# Changing a minibinder against UPF0310 protein A7A09_003255

The target was the Paracoccus UPF0310 protein A7A09_003255: MSAKTQSSSDTVAEQPVPAQAQAETRNWIAVVPRDHALENIGGDFAMLEHGKLGPLLRLTPGDWLIYYSPRSLQSGGEVLKAFTAIGTVRDAEPYQIRMDGGAMGFRRDINWLSATEIQLADLTQKLDFTRGSWGMLARRGLFEITDADRRVIRAAMTGG

The starting minibinder was: SEEADKKRMIAIALRILGKNPPEFAKELAKEPGSLSLEEIGEKIDQFAKDQSETIEVLEELAQ

Modelled complex:
């Protein structure tokens, strides 16, 4: 357990609440283009893998969610390779929306932090998950990282 | 724990999709421990897609 578990939850932990988030919060990176990240930030939600439910259900309340954007747009655009969003999963379940074209999509509410984009190259020497061929991780779309890597990314993005 | 995470995923999926999930629930209940969280999510997504396609057909018929 890190020294930060109490700071990520309400300091009123003295109340006898059995349903507080477990001490096993996880840290996730989702790979999305920047325009997608900006839309999600503006609406206080995450939509992953074009509206799928499964990836949203792998998250639990209190988990960290970080967006990494290889490009500015899904198709075309410019190479970016930056972390574009960071937040925590709210204590609410995924919900259905009707997308343009009538297809079902899912969102999950996120408390996005006020943050600055940070180039991956600026952090590569400090991150564990970028050692070796991390392109395979990027193709997964949603993957887990360590508390240590999350702390590096958070510090860089929120600088204080 | 991982087992608790699997149970939570399934329970939430059943609430969200659960109007008619008997085959979905049966499949996950048989072997949830052998599937990873990612694999469980993929099965949930397949069920959600199948459900959405059924709704589209019904909406077309209602026009």
């Amino acid at each position: 357990m890190s020294a930060k578990t109490q700071s990520s939850s309400d300091t009123v932990a003295e109340q006898p609440v059995p349903a507080q988030a477990q001490a096993e919060t996880r840290n996730w990176i989702a790979v999305v283009p920047r325009d997608h990240a900006l839309e999600n930030i503006g609406g206080d939600f995450a939509m992953l893998e074009h509206g799928k439910l499964g990836p949203l259900l792998r998250l639990t309340p209190g988990d960290w969610l970080i967006y990494y954007s290889p490009r500015s747009l899904q198709s075309g655009g410019e190479v970016l390779k930056a972390f574009t969003a960071i937040g925590t999963v709210r204590d609410a379940e995924p919900y259905q929306i009707r997308m343009d074209g009538g297809a079902m999509g899912f969102r999950r509410d996120i408390n996005w932090l006020s943050a600055t984009e940070i180039q991956l190259a600026d952090l590569t020497q400090k991150l564990d998950f970028t050692r070796g061929s991390w392109g395979m991780l990027a193709r997964r779309g949603l993957f887990e990282i360590t508390d240590a890597d999350r702390r590096v990314i958070r510090a860089a993005m929120t600088g204080g | 724990s991982e087992e608790a995470d699997k149970k939570r995923m399934i329970a939430i999926a059943l609430r969200i999709l659960g109007k008619n999930p008997p085959e979905f629930a049966k499949e996950l209940a048989k072997e949830p421990g052998s599937l990873s969280l990612e694999e469980i999510g993929e099965k949930i997504d397949q069920f959600a897609k199948d459900q959405s396609e059924t709704i589209e057909v019904l909406e077309e018929l209602a026009q």

However believable they seem, the structures and binding effects described here were all computed, and none was measured.

## M9Q

The first mutant carried M9Q, and predicted affinity fell. In the binder's first helix, Met9 had rested against the target's Leu57 and Arg58. With glutamine, no reliable bound structure emerged. A polar amide probably suited that leucine less well than methionine did, and the starting design remained the incumbent.

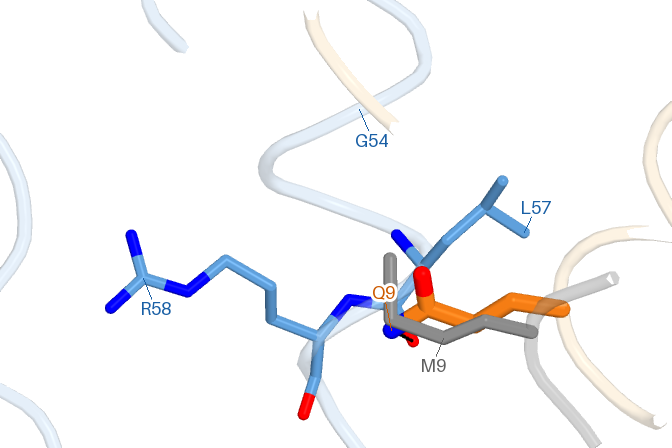
M9Q is shown with the old side chain gray, the new one orange and target Gly54, Leu57 and Arg58 blue. Here and below, any dashes link polar atoms that lie close in one sampled model; some don't hold up in repeat predictions, and the text doesn't count them.

## L37D and E38D

Together, L37D and E38D had a negative predicted effect and were dropped. In the binder's third helix, Leu37 had grazed target Arg58, while Glu38 lay against it and formed a salt bridge with target Arg140. The mutant could not be placed with confidence, so adding negative charge near these arginines was apparently not enough.

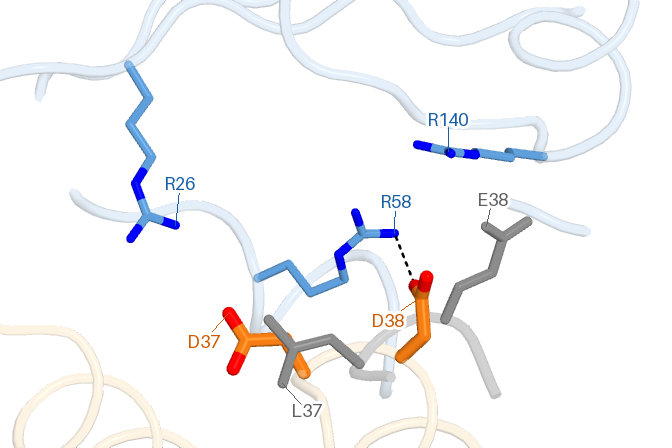
L37D and E38D appear with target Arg26, Arg58 and Arg140.

## G18P and P32A

With G18P and P32A, computed binding went up, giving a new incumbent. The binder's loop residue Gly18 had lacked a steady partner, whereas Pro18 brushed target Gln96. Position 32, in the second helix, made no lasting contact either way. Proline may have stiffened the loop, but neither change was tested alone.

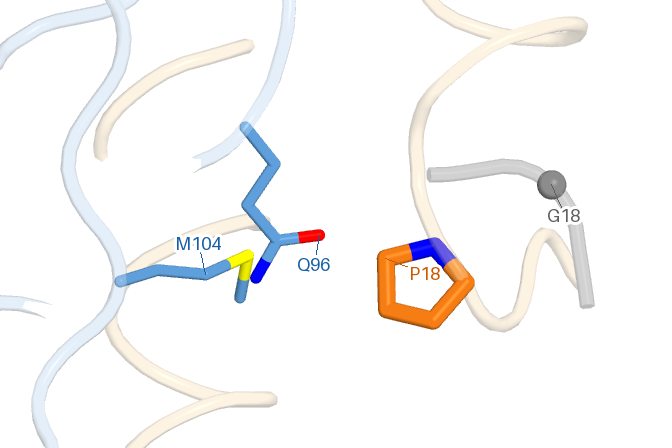
G18P is drawn near target Gln96 and Met104, with the old binder laid onto the new pose.

## D5E, L37E and I44L

Combining D5E, L37E and I44L made predicted affinity fall sharply, and the incumbent stood. Binder Asp5 had paired with target Arg26, Leu37 had skimmed target Arg58, and Ile44 had nestled against target Leu53 and Leu57. Reshaping that hydrophobic contact might have hurt, though without a dependable structure the cause stayed open.

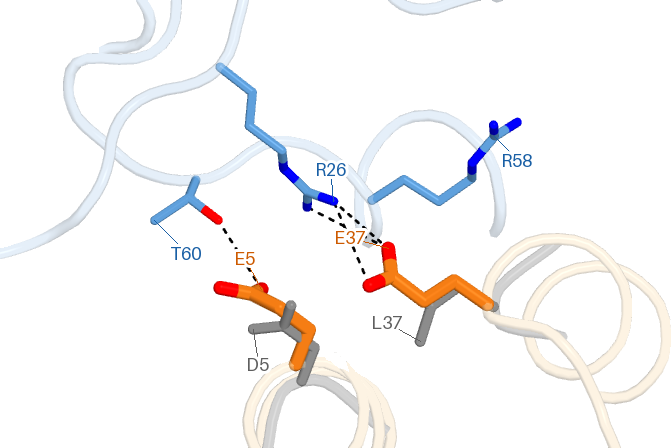
D5E and L37E are shown with target Arg26, Arg58 and Thr60.

## R15M and I44T

The mutant with R15M and I44T was far less likely to bind, by the model, and was discarded. Methionine could not reproduce binder Arg15's salt bridge to target Glu93, and threonine offered less hydrophobic surface to target Leu53 and Leu57. Either loss could explain why no convincing complex appeared.

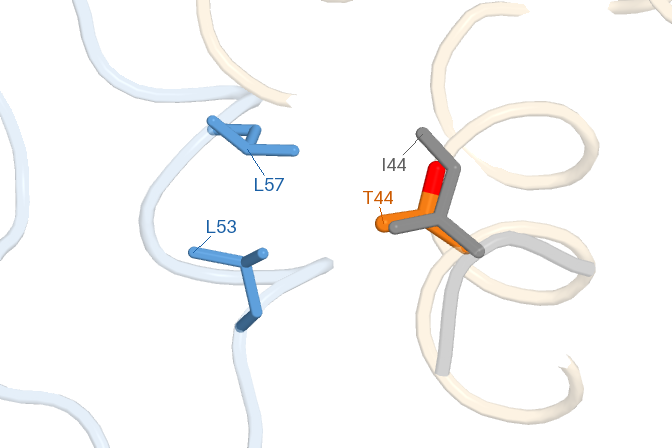
I44T appears beside target Leu53 and Leu57.

## Q51Y

Q51Y alone sent computed binding down, so glutamine stayed. In the binder's third helix, Gln51 had only lightly touched target Met104. An aromatic ring can sit well against methionine, but this mutant's placement was uncertain, and the contacts did not explain the loss.

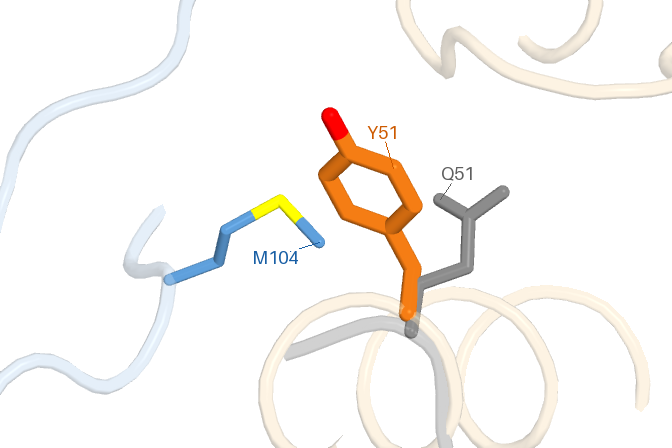
Q51Y is drawn with target Met104.

## I12V and E42Q

After I12V and E42Q, predicted affinity was essentially unchanged, and neither was kept. Binder Val12 leaned on target Leu57 and Glu93 just as Ile12 had, while binder position 42 had no steady partner before or after. Isoleucine's extra carbon seemed to matter little.

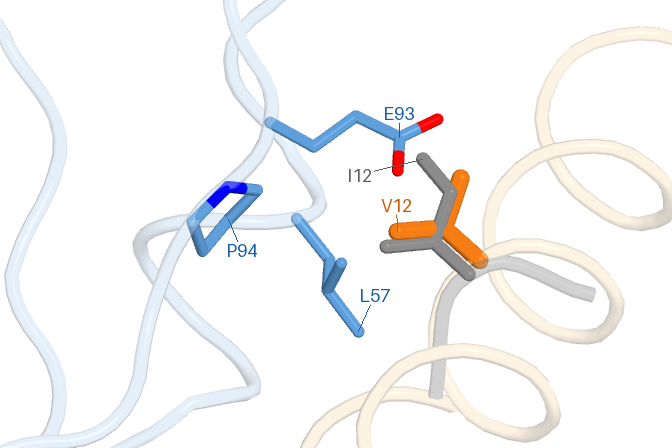
I12V is shown with target Leu57, Glu93 and Pro94.

## D5E, M9Q and S52A

The predicted effect of D5E, M9Q and S52A was strongly negative, leaving the incumbent in place. Binder Ser52 had sat against target Met104 and hydrogen-bonded to its backbone, a bond alanine's side chain cannot make. M9Q had already been unfavorable alone, so losing the hydroxyl perhaps compounded it, though there was no trustworthy structure to check.

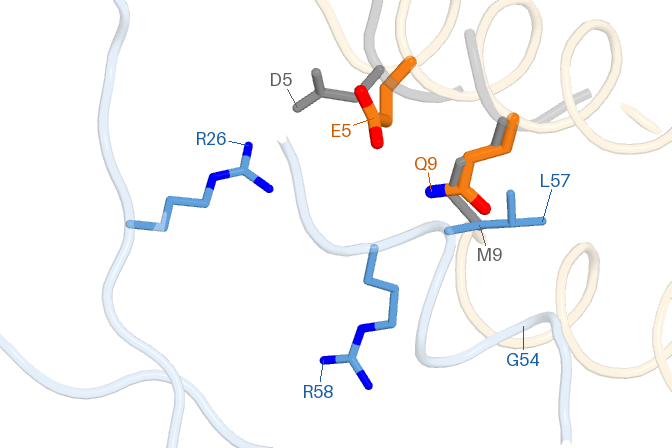
M9Q and D5E appear with target Arg26, Gly54, Leu57 and Arg58.

## I12E and N20A

A mutant carrying I12E and N20A was predicted to bind more tightly and became the incumbent. Binder Glu12 kept isoleucine's contact with target Leu57 but brought negative charge close to target Glu93, normally a liability. The binder's loop position 20 had no lasting contact in either form. These contacts left the gain unexplained.

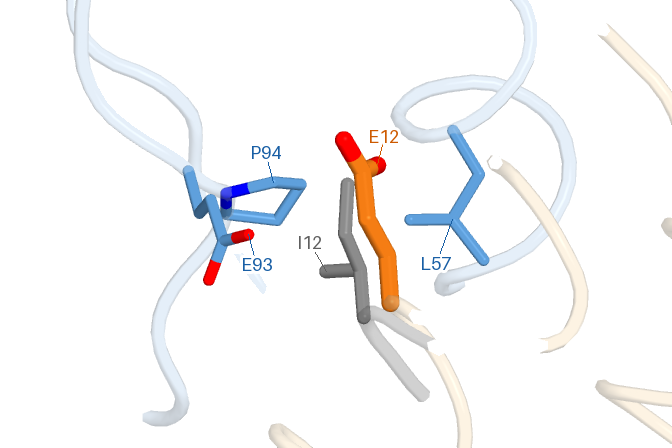
I12E is drawn beside target Leu57, Glu93 and Pro94.

## L17W, G41S and D45N

With L17W, G41S and D45N, computed binding went down steeply, and all were rejected. Binder Leu17 had lain against target Leu53 and Phe106, Gly41 had grazed target Gly54, and Asp45 had hydrogen-bonded to the target backbone at Leu53 and Gly54. No reliable complex emerged. Added bulk or the loss of aspartate's charge could have disturbed this close fit.

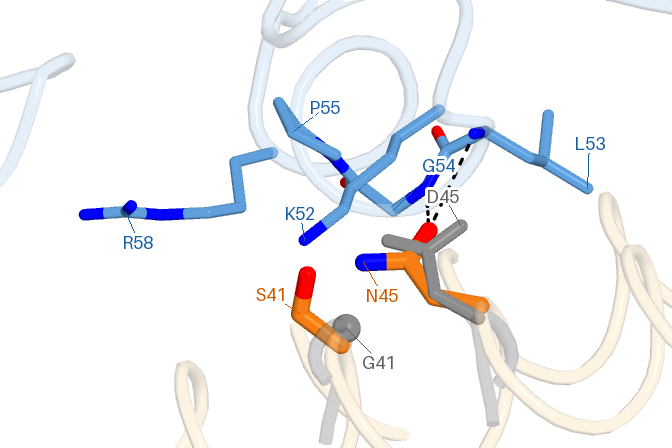
D45N and G41S are shown with target Lys52, Leu53, Gly54, Pro55 and Arg58.

## D5E, L37P and F47A

D5E, L37P and F47A made predicted affinity rise, and all were carried forward. The binder's longer Glu5 kept the salt bridge to target Arg26 and added one to target Arg58. Binder Pro37 settled more fully against Arg58 than leucine had, while binder Glu38 eased away and position 47 still lacked a partner. The new bridge may have helped, and D5E's earlier companions now looked the likelier causes of those losses.

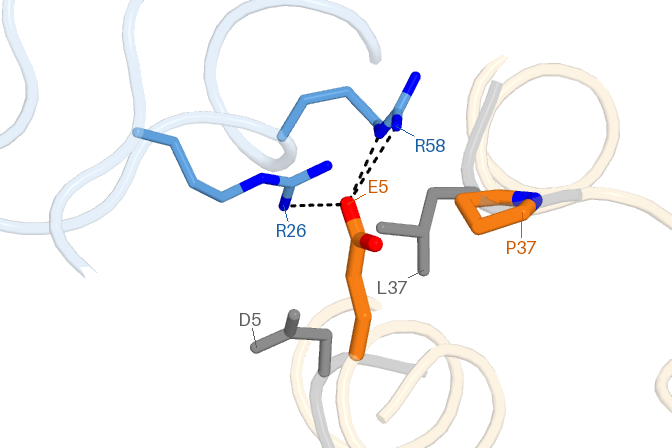
D5E and L37P appear with target Arg26 and Arg58.

## P22A, G41A and K49R

The mutant combining P22A, G41A and K49R was predicted to bind much more weakly and was set aside. Of the original binder residues, only Gly41 had touched the target, at Gly54. As with serine there, the bound arrangement became uncertain. Perhaps no side chain fitted, although neither replacement was tested alone.

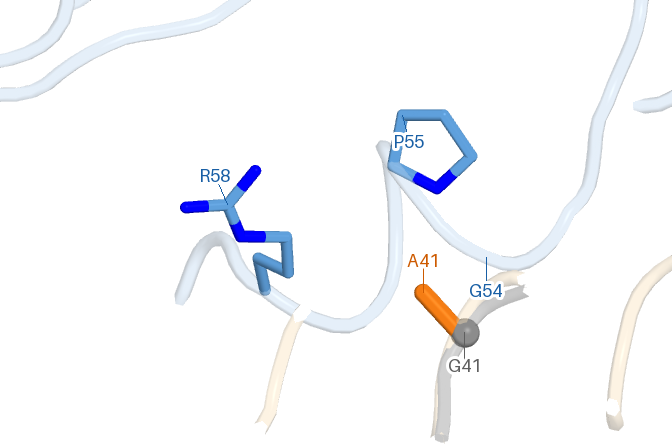
G41A is drawn with target Gly54, Pro55 and Arg58.

## K19M, E38K and I40V

For K19M, E38K and I40V, the predicted effect was positive, and this mutant took over as incumbent. Binder Glu38 had by now only brushed target Arg58 and Arg140, and Lys38 brushed just Arg58. Positions 19 and 40 made no steady contact. Elsewhere, binder Gln51 and Ser52 gained hydrogen bonds to target Gln96, while Arg58 lost its bridge to binder Glu5 and its close fit with Pro37. A small repositioning may have underlain the gain.

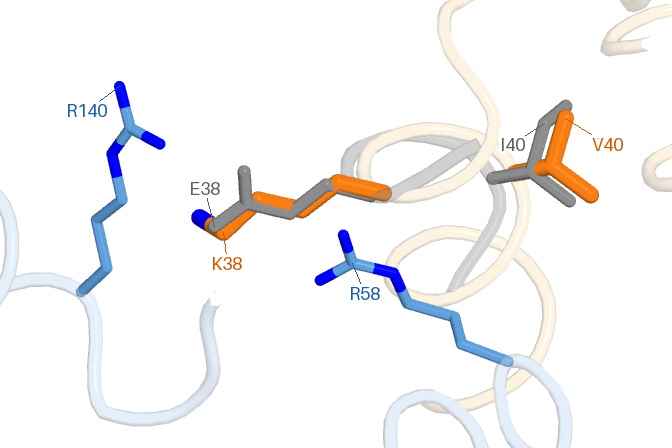
E38K and I40V are shown with target Arg58 and Arg140.

## D45Q

On its own, D45Q lowered predicted affinity, so aspartate stayed. Binder Gln45 still rested on target Lys52 and bonded to the backbone of Leu53, but lost the bond to Gly54. A new contact between binder Ala48 and target Leu53 did not make up for it. The short, charged aspartate probably matched the backbone amides at this helix's start better.

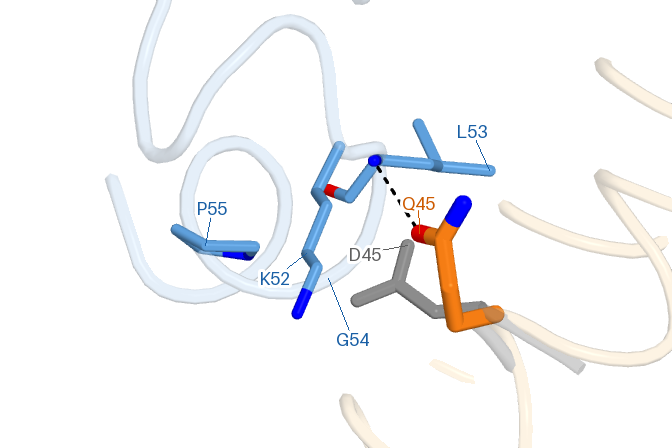
D45Q appears with target Lys52, Leu53, Gly54 and Pro55.

## M9W and E59K

M9W with E59K drove computed binding far down, and neither was adopted. Binder Trp9 retained methionine's contacts and added a hydrogen bond to the backbone of target Leu57. Binder Lys59, however, put positive charge beside target Arg98, where Glu59 had formed a salt bridge. Although binder Glu56 picked up a bridge to Arg98, repulsion was a plausible cause, with tryptophan's bulk not ruled out.

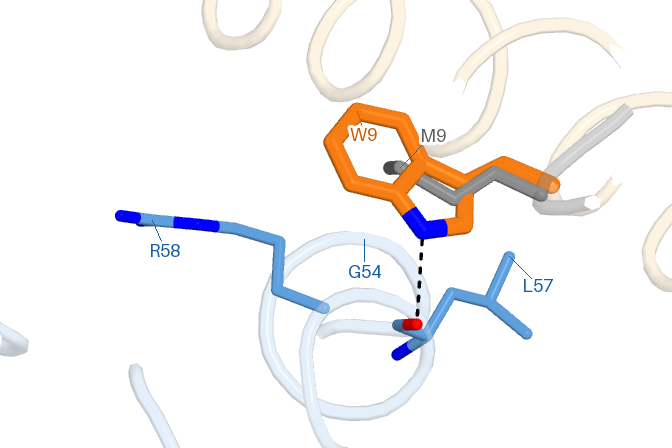
M9W is drawn beside target Gly54, Leu57 and Arg58.

## G33P

G33P made the design more likely to bind, by the model, and was kept. This binder loop position had no steady target contact as either residue, but binder Asp45 now also rested against target Leu53. Proline may have acted indirectly, restraining the loop before the third helix.

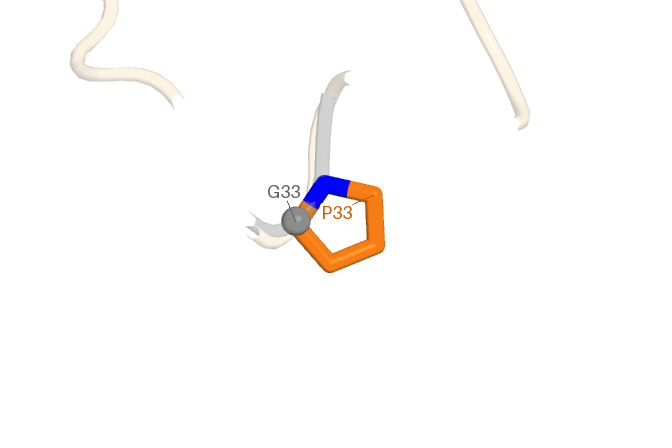
G33P is shown with no target residue close enough to draw.

## What this target wants from a binder

The G33P mutant was the best design overall, predicted to bind far more tightly than the start. It carried D5E, I12E, G18P, K19M, N20A, P32A, G33P, L37P, E38K, I40V and F47A.

Its sequence was: SEEAEKKRMIAEALRILPMAPPEFAKELAKEAPSLSPKEVGEKIDQAAKDQSETIEVLEELAQ

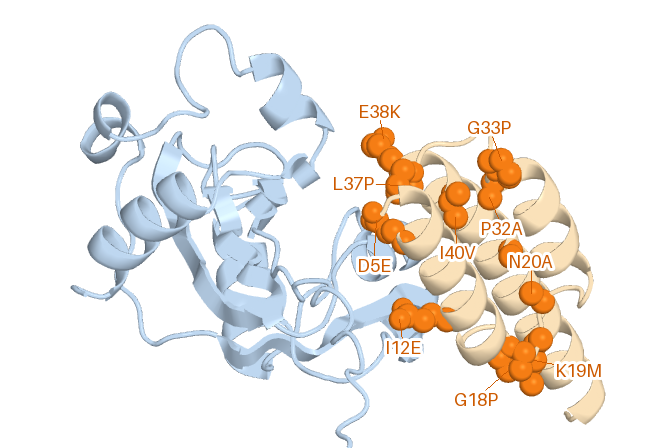
The final complex has the target pale blue, the binder pale orange and side chains that differ from the start as orange spheres.

The predictions favored a hydrophobic center, with binder Met9, Ile16, Leu17, Ile44 and Ala48 covering target Leu53, Leu57 and Phe106. Around it, the preferred designs held acids at binder positions 5 and 59 for target Arg26 and Arg98, and arginine at 15 for target Glu93. They kept binder Asp45 for the target backbone at Leu53 and Gly54, and polar Gln51 and Ser52 near target Gln96 and Met104. Proline was favored at binder loop position 33, and possibly at 18.

The predictions argued against glutamine at binder positions 9 and 45 and tyrosine at 51. Less certainly, because those changes came in groups, they also discouraged an acid at 37, a side chain at 41, replacing Ile44 and reversing the charge at 59.